User: Which surface of the target, a nucleotidyltransferase family protein from Bacteroidota, does this 80-residue minibinder cover?

Target: MTKTEIVSIIADYLSKQPVEWVGVFGSFARNEMRLDSDIDVAVQFKEGAKVSLLDYVRYKQELEELLGKKVDLVSYKYLRPRLKSYIDEDLQIIFRKAA

Starting binder: SDWEDLFAYNLFIVALAIFAKNGLIDAEEDLEELDDDDQYDKVFEKYAEKVIEILKEKGGKLGKKVAEILERFYERFRRR

The two are predicted to dock like this:
């Protein structure tokens, strides 16, 4: 499965959820993936979105089923500032909701 | 690595925000002040046990699974 195919699957799945934008980061974004690497996905949900804990866990699990790889799904809003700075260096936005 | 802890930490904060919104935990002020790494650790120390307890009591089968993830992370956090 190519990076382009993986990005398309992630963007298609998460575009159906109440998201403002979706990005990828880490070794996947840098084209440095190993066979055992996780896919790091950052999501920003729309302000006021009703996303339950069940929904959040479901999104992670369904992405893992679609991709056949582990997915680290993180909410960008709640990242620690140090980790935001680190992630921002290689964050690639793959989907943004039109205004 | 930091990435394994990133998932657990993010899951904790999302759960805390949901419980605060629903009036189960009085944490809205602390959540509004999340602007440095020390505050994240303080918030986790302050609310981790209560979030885990609520997930076990009110979260059903899925809530118990999430509580297990957070318990493993909390045990590693305490050993630091």
């Amino acid at each position: 499965m190519t990076k382009t195919e993986i990005v398309s699957i992630i963007a298609d799945y998460l575009s159906k959820q109440p998201v403002e934008w979706v990005g990828v980061f880490g070794s996947f974004a840098r084209n440095e993936m190993r066979l055992d690497s996780d896919i790091d996905v950052a999501v920003q949900f729309k302000e006021g979105a009703k996303v339950s804990l069940l929904d959040y866990v479901r999104y992670k699990q369904e992405l893992e089923e679609l991709l056949g790889k582990k997915v680290d799904l993180v909410s960008y809003k709640y990242l620690r500032p140090r980790l935001k700075s680190y992630i921002d260096e290689d964050l690639q936005i793959i989907f943004r909701k039109a205004a | 690595s930091d990435w394994e802890d990133l998932f657990a930490y993010n899951l904790f904060i999302v759960a805390l925000a949901i419980f605060a919104k629903n009036g189960l935990i009085d944490a809205e002020e602390d959540l509004e002040e999340l602007d440095d790494d020390d505050q994240y650790d303080k918030v986790f120390e302050k609310y981790a046990e209560k979030v885990i307890e609520i997930l076990k009591e009110k979260g059903g089968k899925l809530g118990k699974k999430v509580a297990e993830i957070l318990e493993r992370f909390y045990e590693r956090f305490r050993r630091r």

Advisor: The site runs from a largely hydrophobic helical patch at target L53, Y56 and V57, across strands bearing acidic D40 and D72, to the loop and helix spanning Y78 to L83. Every structure and binding outcome here comes from computation rather than measurement.

User: Does the D41E variant, altered in the binder's third helix, represent an improvement?

Advisor: No, predicted binding is neither better nor worse with the longer acid. Neither version can be placed reliably on the target, so their contacts are unknown. The starting sequence remains the working design.

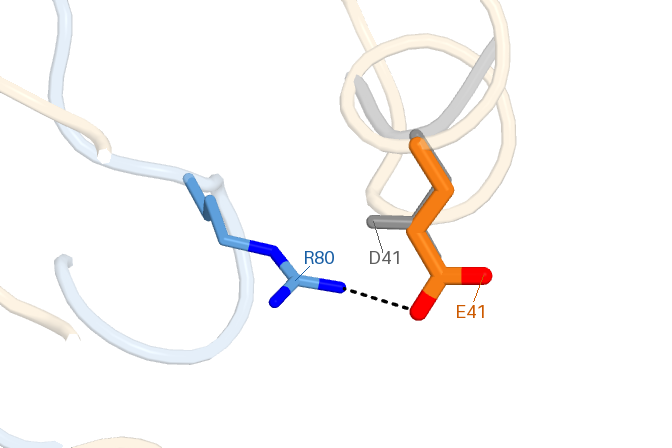
Binder change D41E is shown with target R80, with the old side chain gray, the new one orange and target residues blue. Each close-up shows one of several predicted models, with close polar atoms joined by dashes; only those that persist from model to model count as bonds in the text.

User: After N10E, in the first helix, does the binder hold on more or less avidly?

Advisor: Less avidly, the prediction suggests, so N10 stays. An acid replaces a neutral amide, but there is no dependable pose to explain the loss.

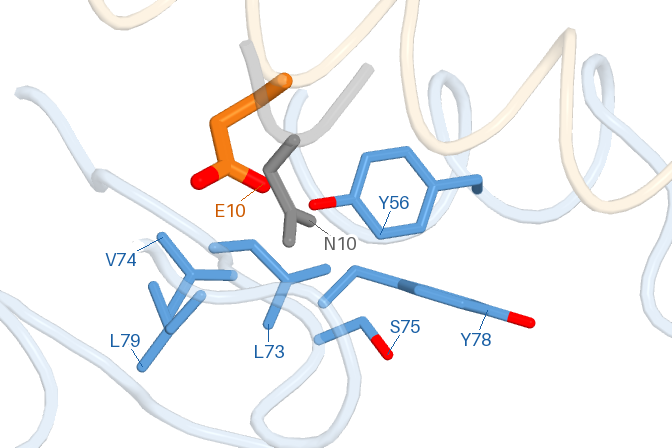
N10E is shown with target Y56, V74, S75 and Y78.

User: Does Y9W, next door, bring stronger binding than the working design?

Advisor: No, computed binding roughly matches it. The larger ring leaves the placement uncertain and is not kept.

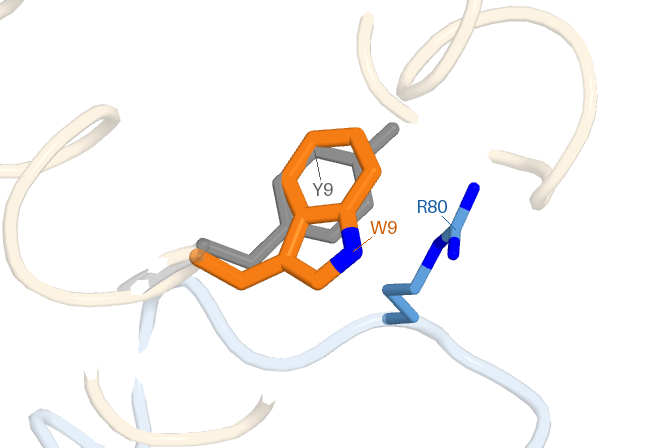
Y9W is shown with target R80.

User: Does N10L+D36A, in the first helix and a loop, improve complementarity?

Advisor: No, modelled binding worsens, and the pair is dropped. Both side chains become nonpolar, but this variant, still without a settled pose, cannot separate their effects.

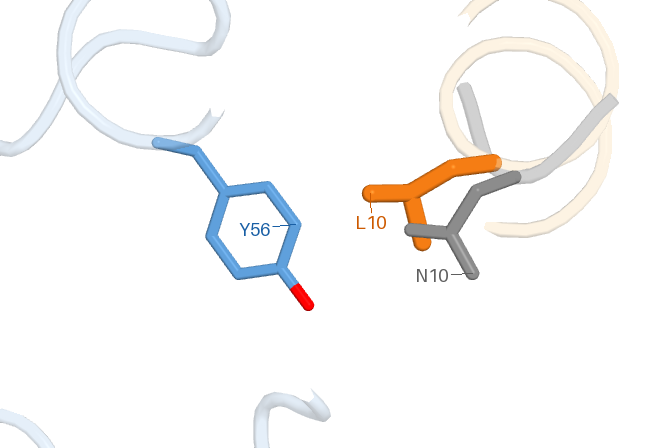
N10L from the paired variant appears with target Y56, the old binder laid onto the new pose.

User: How's binding affected by L11M, in the first helix?

Advisor: It isn't, really, as predicted. A more flexible hydrophobic side chain leaves the pose unresolved, and L11 stays.

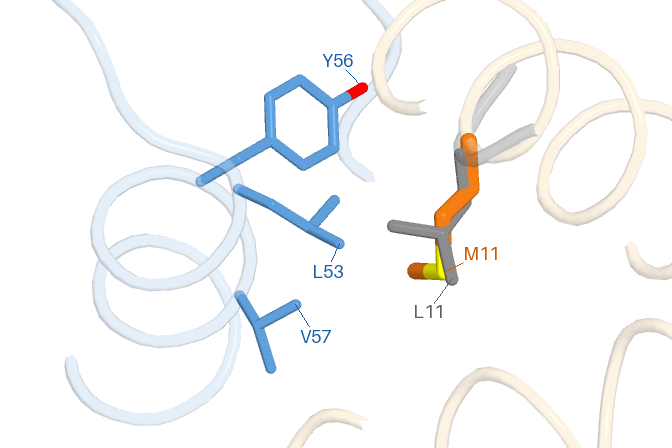
L11M is shown with target L53, Y56 and V57.

User: Is N10L alone an improvement?

Advisor: No, a predicted regression, again with uncertain placement. Both leucine and glutamate fare worse here, suggesting that asparagine's small, neutral amide matters. It is retained.

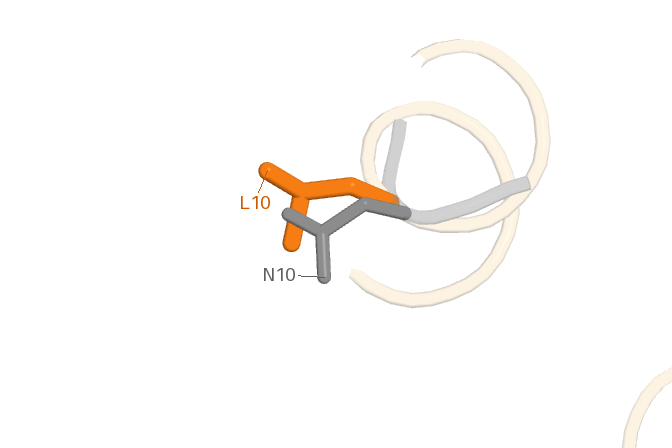
N10L appears with the old binder laid onto the new pose and no target residue close enough to draw.

User: W3Y+L6E alters the binder's opening loop and first helix, where the old contacts are unknown. Is binding more or less avid?

Advisor: More avid, by prediction, and this becomes the working design. A credible pose emerges, with binder Y3 against target F25, D40 and L83. Binder E6 forms a salt bridge with target R80 and also meets L83. The smaller ring and complementary charge may both help, but neither change is isolated.

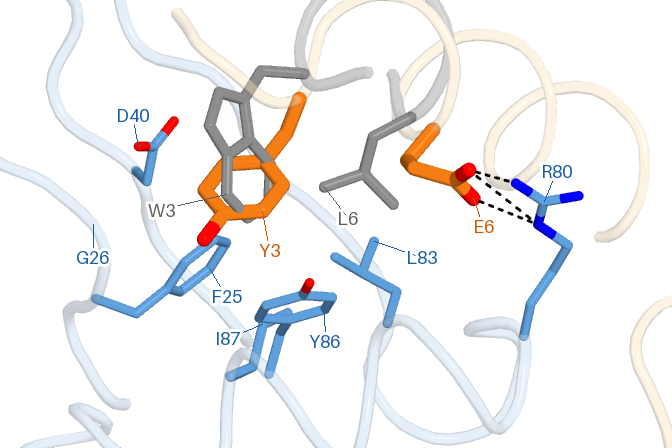
W3Y+L6E is shown with target F25, D40, R80 and L83.

User: Binder F7, in the first helix, rests against target K60 and L73. Does F7Y strengthen binding?

Advisor: Yes, stronger binding is predicted, and the change carries forward. Y7 hydrogen-bonds to target D40 and lies against D72, L73 and V74, though binder S1 loses its hydrogen bond to target D72. Tyrosine probably suits this mixed surface by offering a ring to the hydrophobic residues and a hydroxyl to an acid.

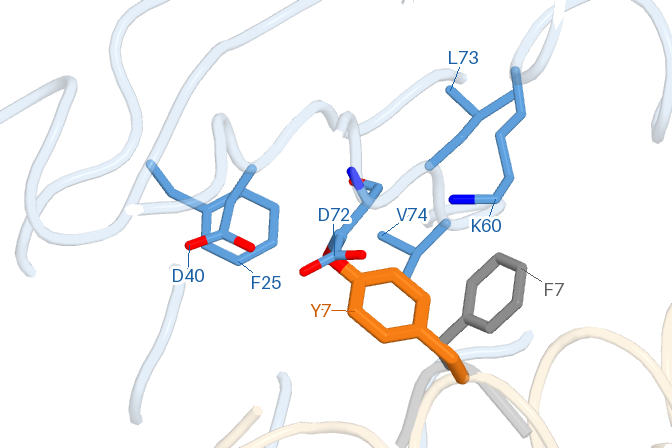
F7Y is shown with target D40, K60, D72, L73 and V74.

User: Binder E6 pairs with target R80 and touches L83. Does E6R improve complementarity?

Advisor: No, computed binding worsens greatly, so E6 stays. R6 forms salt bridges with target D40 and D72 and contacts F25, V74 and L83, while binder D37 pairs with target R80. The reversed charge may pull this end of the helix into a poorer arrangement, although the new contacts alone do not explain the loss.

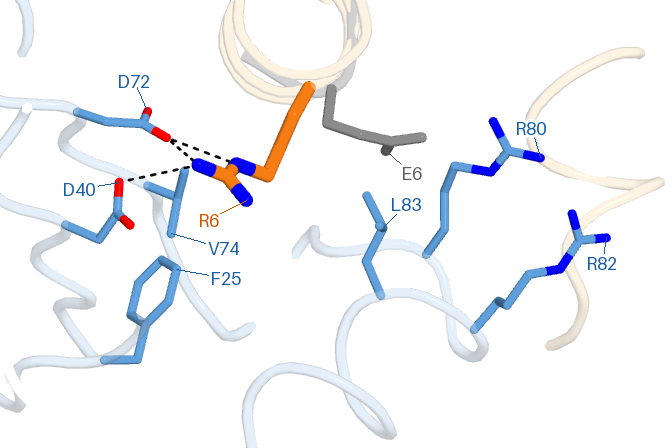
E6R is shown with target F25, D40, D72, R80 and L83.

User: Binder E32, in the second helix, has no lasting target contact. How's binding affected by E32D?

Advisor: Hardly at all, in the prediction. The shorter acid also stays out of contact, which probably explains why. It is not adopted.

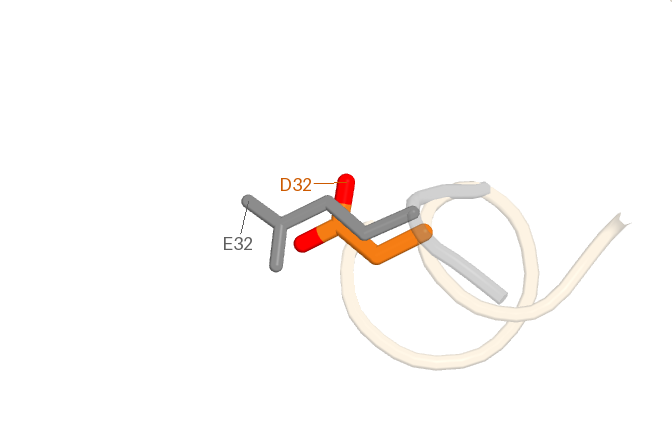
E32D is shown with no target residue close enough to draw.

User: Binder L62, in the fourth helix, leans on target L54 and V57. Is L62Q an improvement?

Advisor: No, expected binding is about the same, and L62 remains. Glutamine keeps those contacts and adds a hydrogen bond to target Q61. That bond may merely repay the cost of taking an amide away from water.

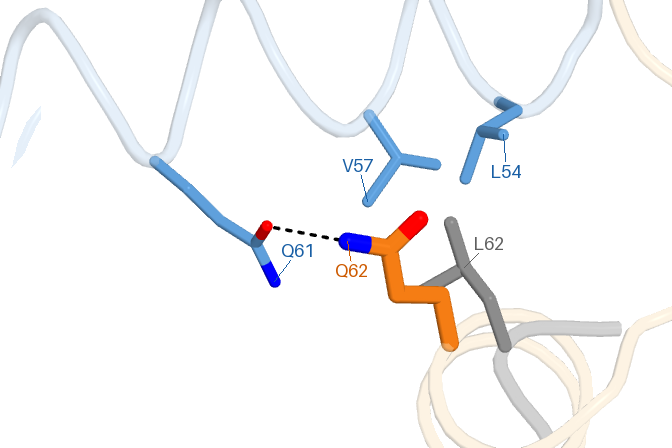
L62Q is shown with target L54, V57 and Q61.

User: Binder I18, in the first helix, sits against target S52 and L53. Does I18L bind more or less avidly?

Advisor: Less avidly, as modelled, so it is set aside. Leucine makes no persistent target contact, and binder A17 loses touch with target Y78, despite gains at binder S1 and V14. Moving the side chain's branch point seems to spoil the local fit.

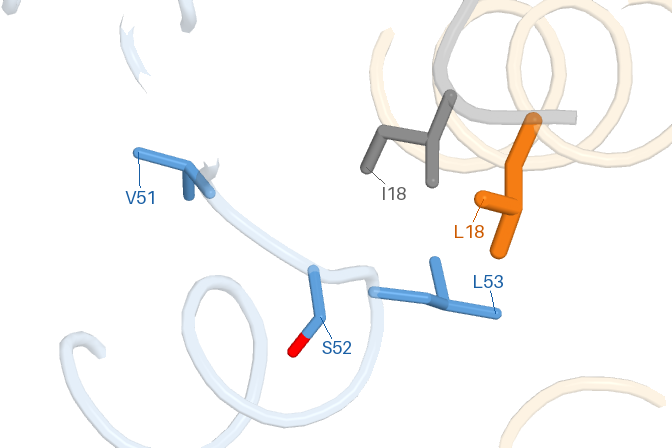
I18L is shown with target V51, S52 and L53.

User: Does replacing that same isoleucine through I18D bring stronger binding?

Advisor: Yes, far stronger binding is predicted, and I18D joins the working design. Aspartate keeps contact with target S52 and L53 and hydrogen-bonds to the L53 backbone. It probably caps the start of that target helix, where exposed backbone NH groups welcome a short, negative side chain. Binder V14 also reaches target L53, while binder D37 and Y40 lose contacts with target R82 and P81, respectively.

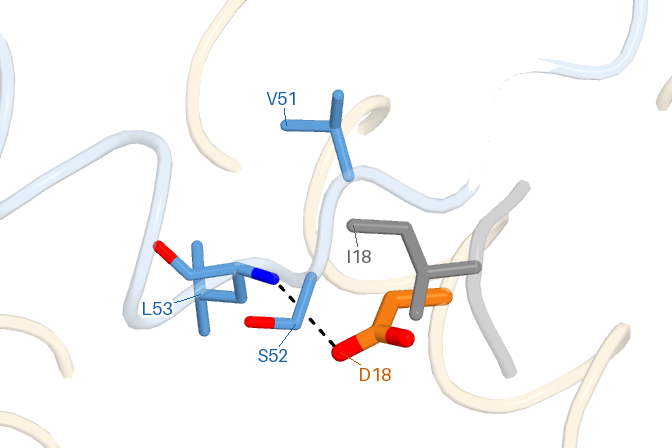
I18D is shown with target V51, S52 and L53.

User: Binder E4, in the first helix, has no regular partner on the target. Does E4I improve complementarity?

Advisor: No, computed binding is essentially unchanged, and E4 stays. Isoleucine finds no partner either. A salt bridge appears between binder D41 and target R80, without evident benefit.

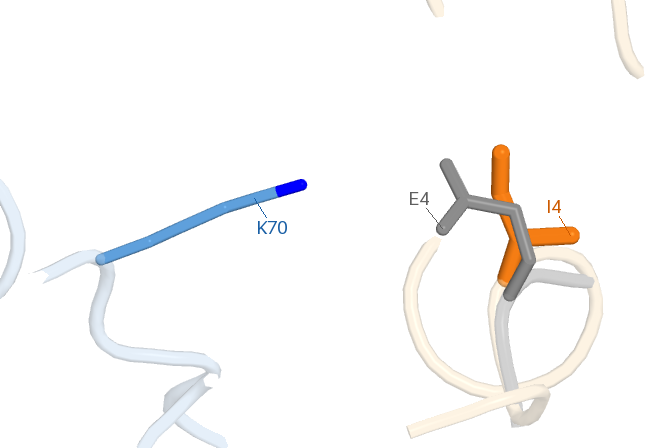
E4I is shown with target K70.

User: Binder Y9 now lies against target R80. How's binding affected by Y9H?

Advisor: Positively, according to the prediction, and it is kept. H9 only grazes target R80. Binder E6 loses its salt bridge to that arginine, and binder V14 leaves target L53. However, hydrogen bonds involving backbone atoms now link binder S1, N10 and D37 to target D38, Y78 and R80, respectively. The smaller ring may let the surrounding interface settle, which bulky tryptophan would not offer, though that variant had a different background.

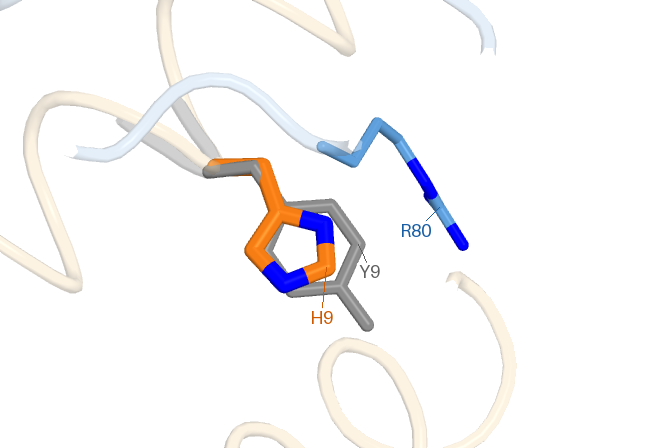
Y9H is shown with target R80.

User: Binder V14, in the first helix, nestles against target Y56. Is V14S an improvement?

Advisor: No, a large predicted regression, so V14 stays. Serine only brushes target L53, Y56 and Y78. Binder N10 loses its hydrogen bond to target Y78, and binder A17 and D18 lose packing against target Y78 and L53, respectively. The returning salt bridge from binder E6 to target R80 does not compensate. Valine's hydrophobic bulk probably seats this whole stretch of helix.

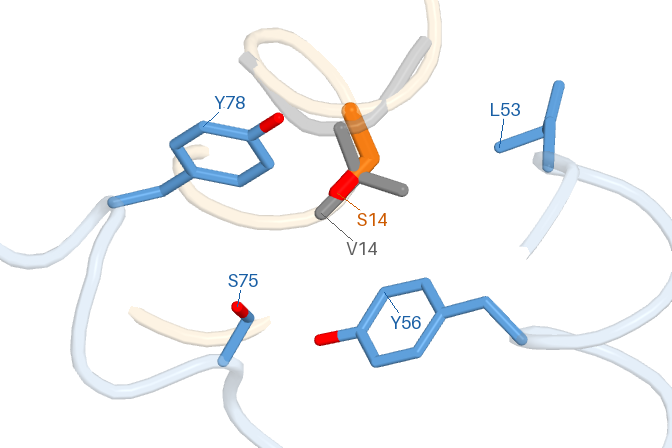
V14S is shown with target L53, Y56, S75 and Y78.

User: Which design is best overall?

Advisor: W3Y+L6E+F7Y+Y9H+I18D, which has a confidently modelled interface and far better predicted binding than the start.

Its sequence: SDYEDEYAHNLFIVALADFAKNGLIDAEEDLEELDDDDQYDKVFEKYAEKVIEILKEKGGKLGKKVAEILERFYERFRRR

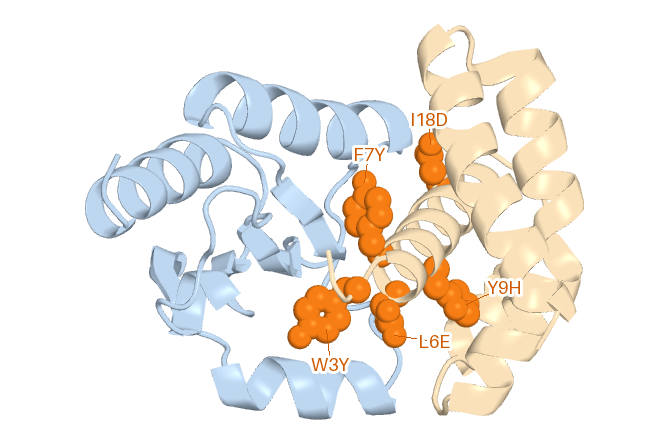
The whole final complex shows the target in pale blue and the binder in pale orange, with side chains that differ from the start as orange spheres.

User: What does this target want from a binder?

Advisor: The predictions favor an interface carried mainly by the binder's first helix. They prefer aspartate at 18 for the target L53 backbone, hydrophobic valine at 14 against target Y56, and asparagine at 10, which hydrogen-bonds to target Y56 and the backbones of S75 and Y78. They also favor histidine over tyrosine at binder position 9, and tyrosine at 7 against target K60, D72 and L73, although its bond to target D40 is absent from the final model. Binder Y3 and E6, both against target L83, are supported as a pair.

Beyond that helix, binder D37 and D41 pair with target R80, binder Y40 covers target Y78 through P81, and binder position 62 accepts leucine or glutamine.

The predictions argue against arginine at binder position 6, serine at 14, leucine at 18 and, in the starting background, glutamate or leucine at 10. An added salt bridge or hydrogen bond does not guarantee better predicted binding, so each is best judged alongside what happens to its neighbours.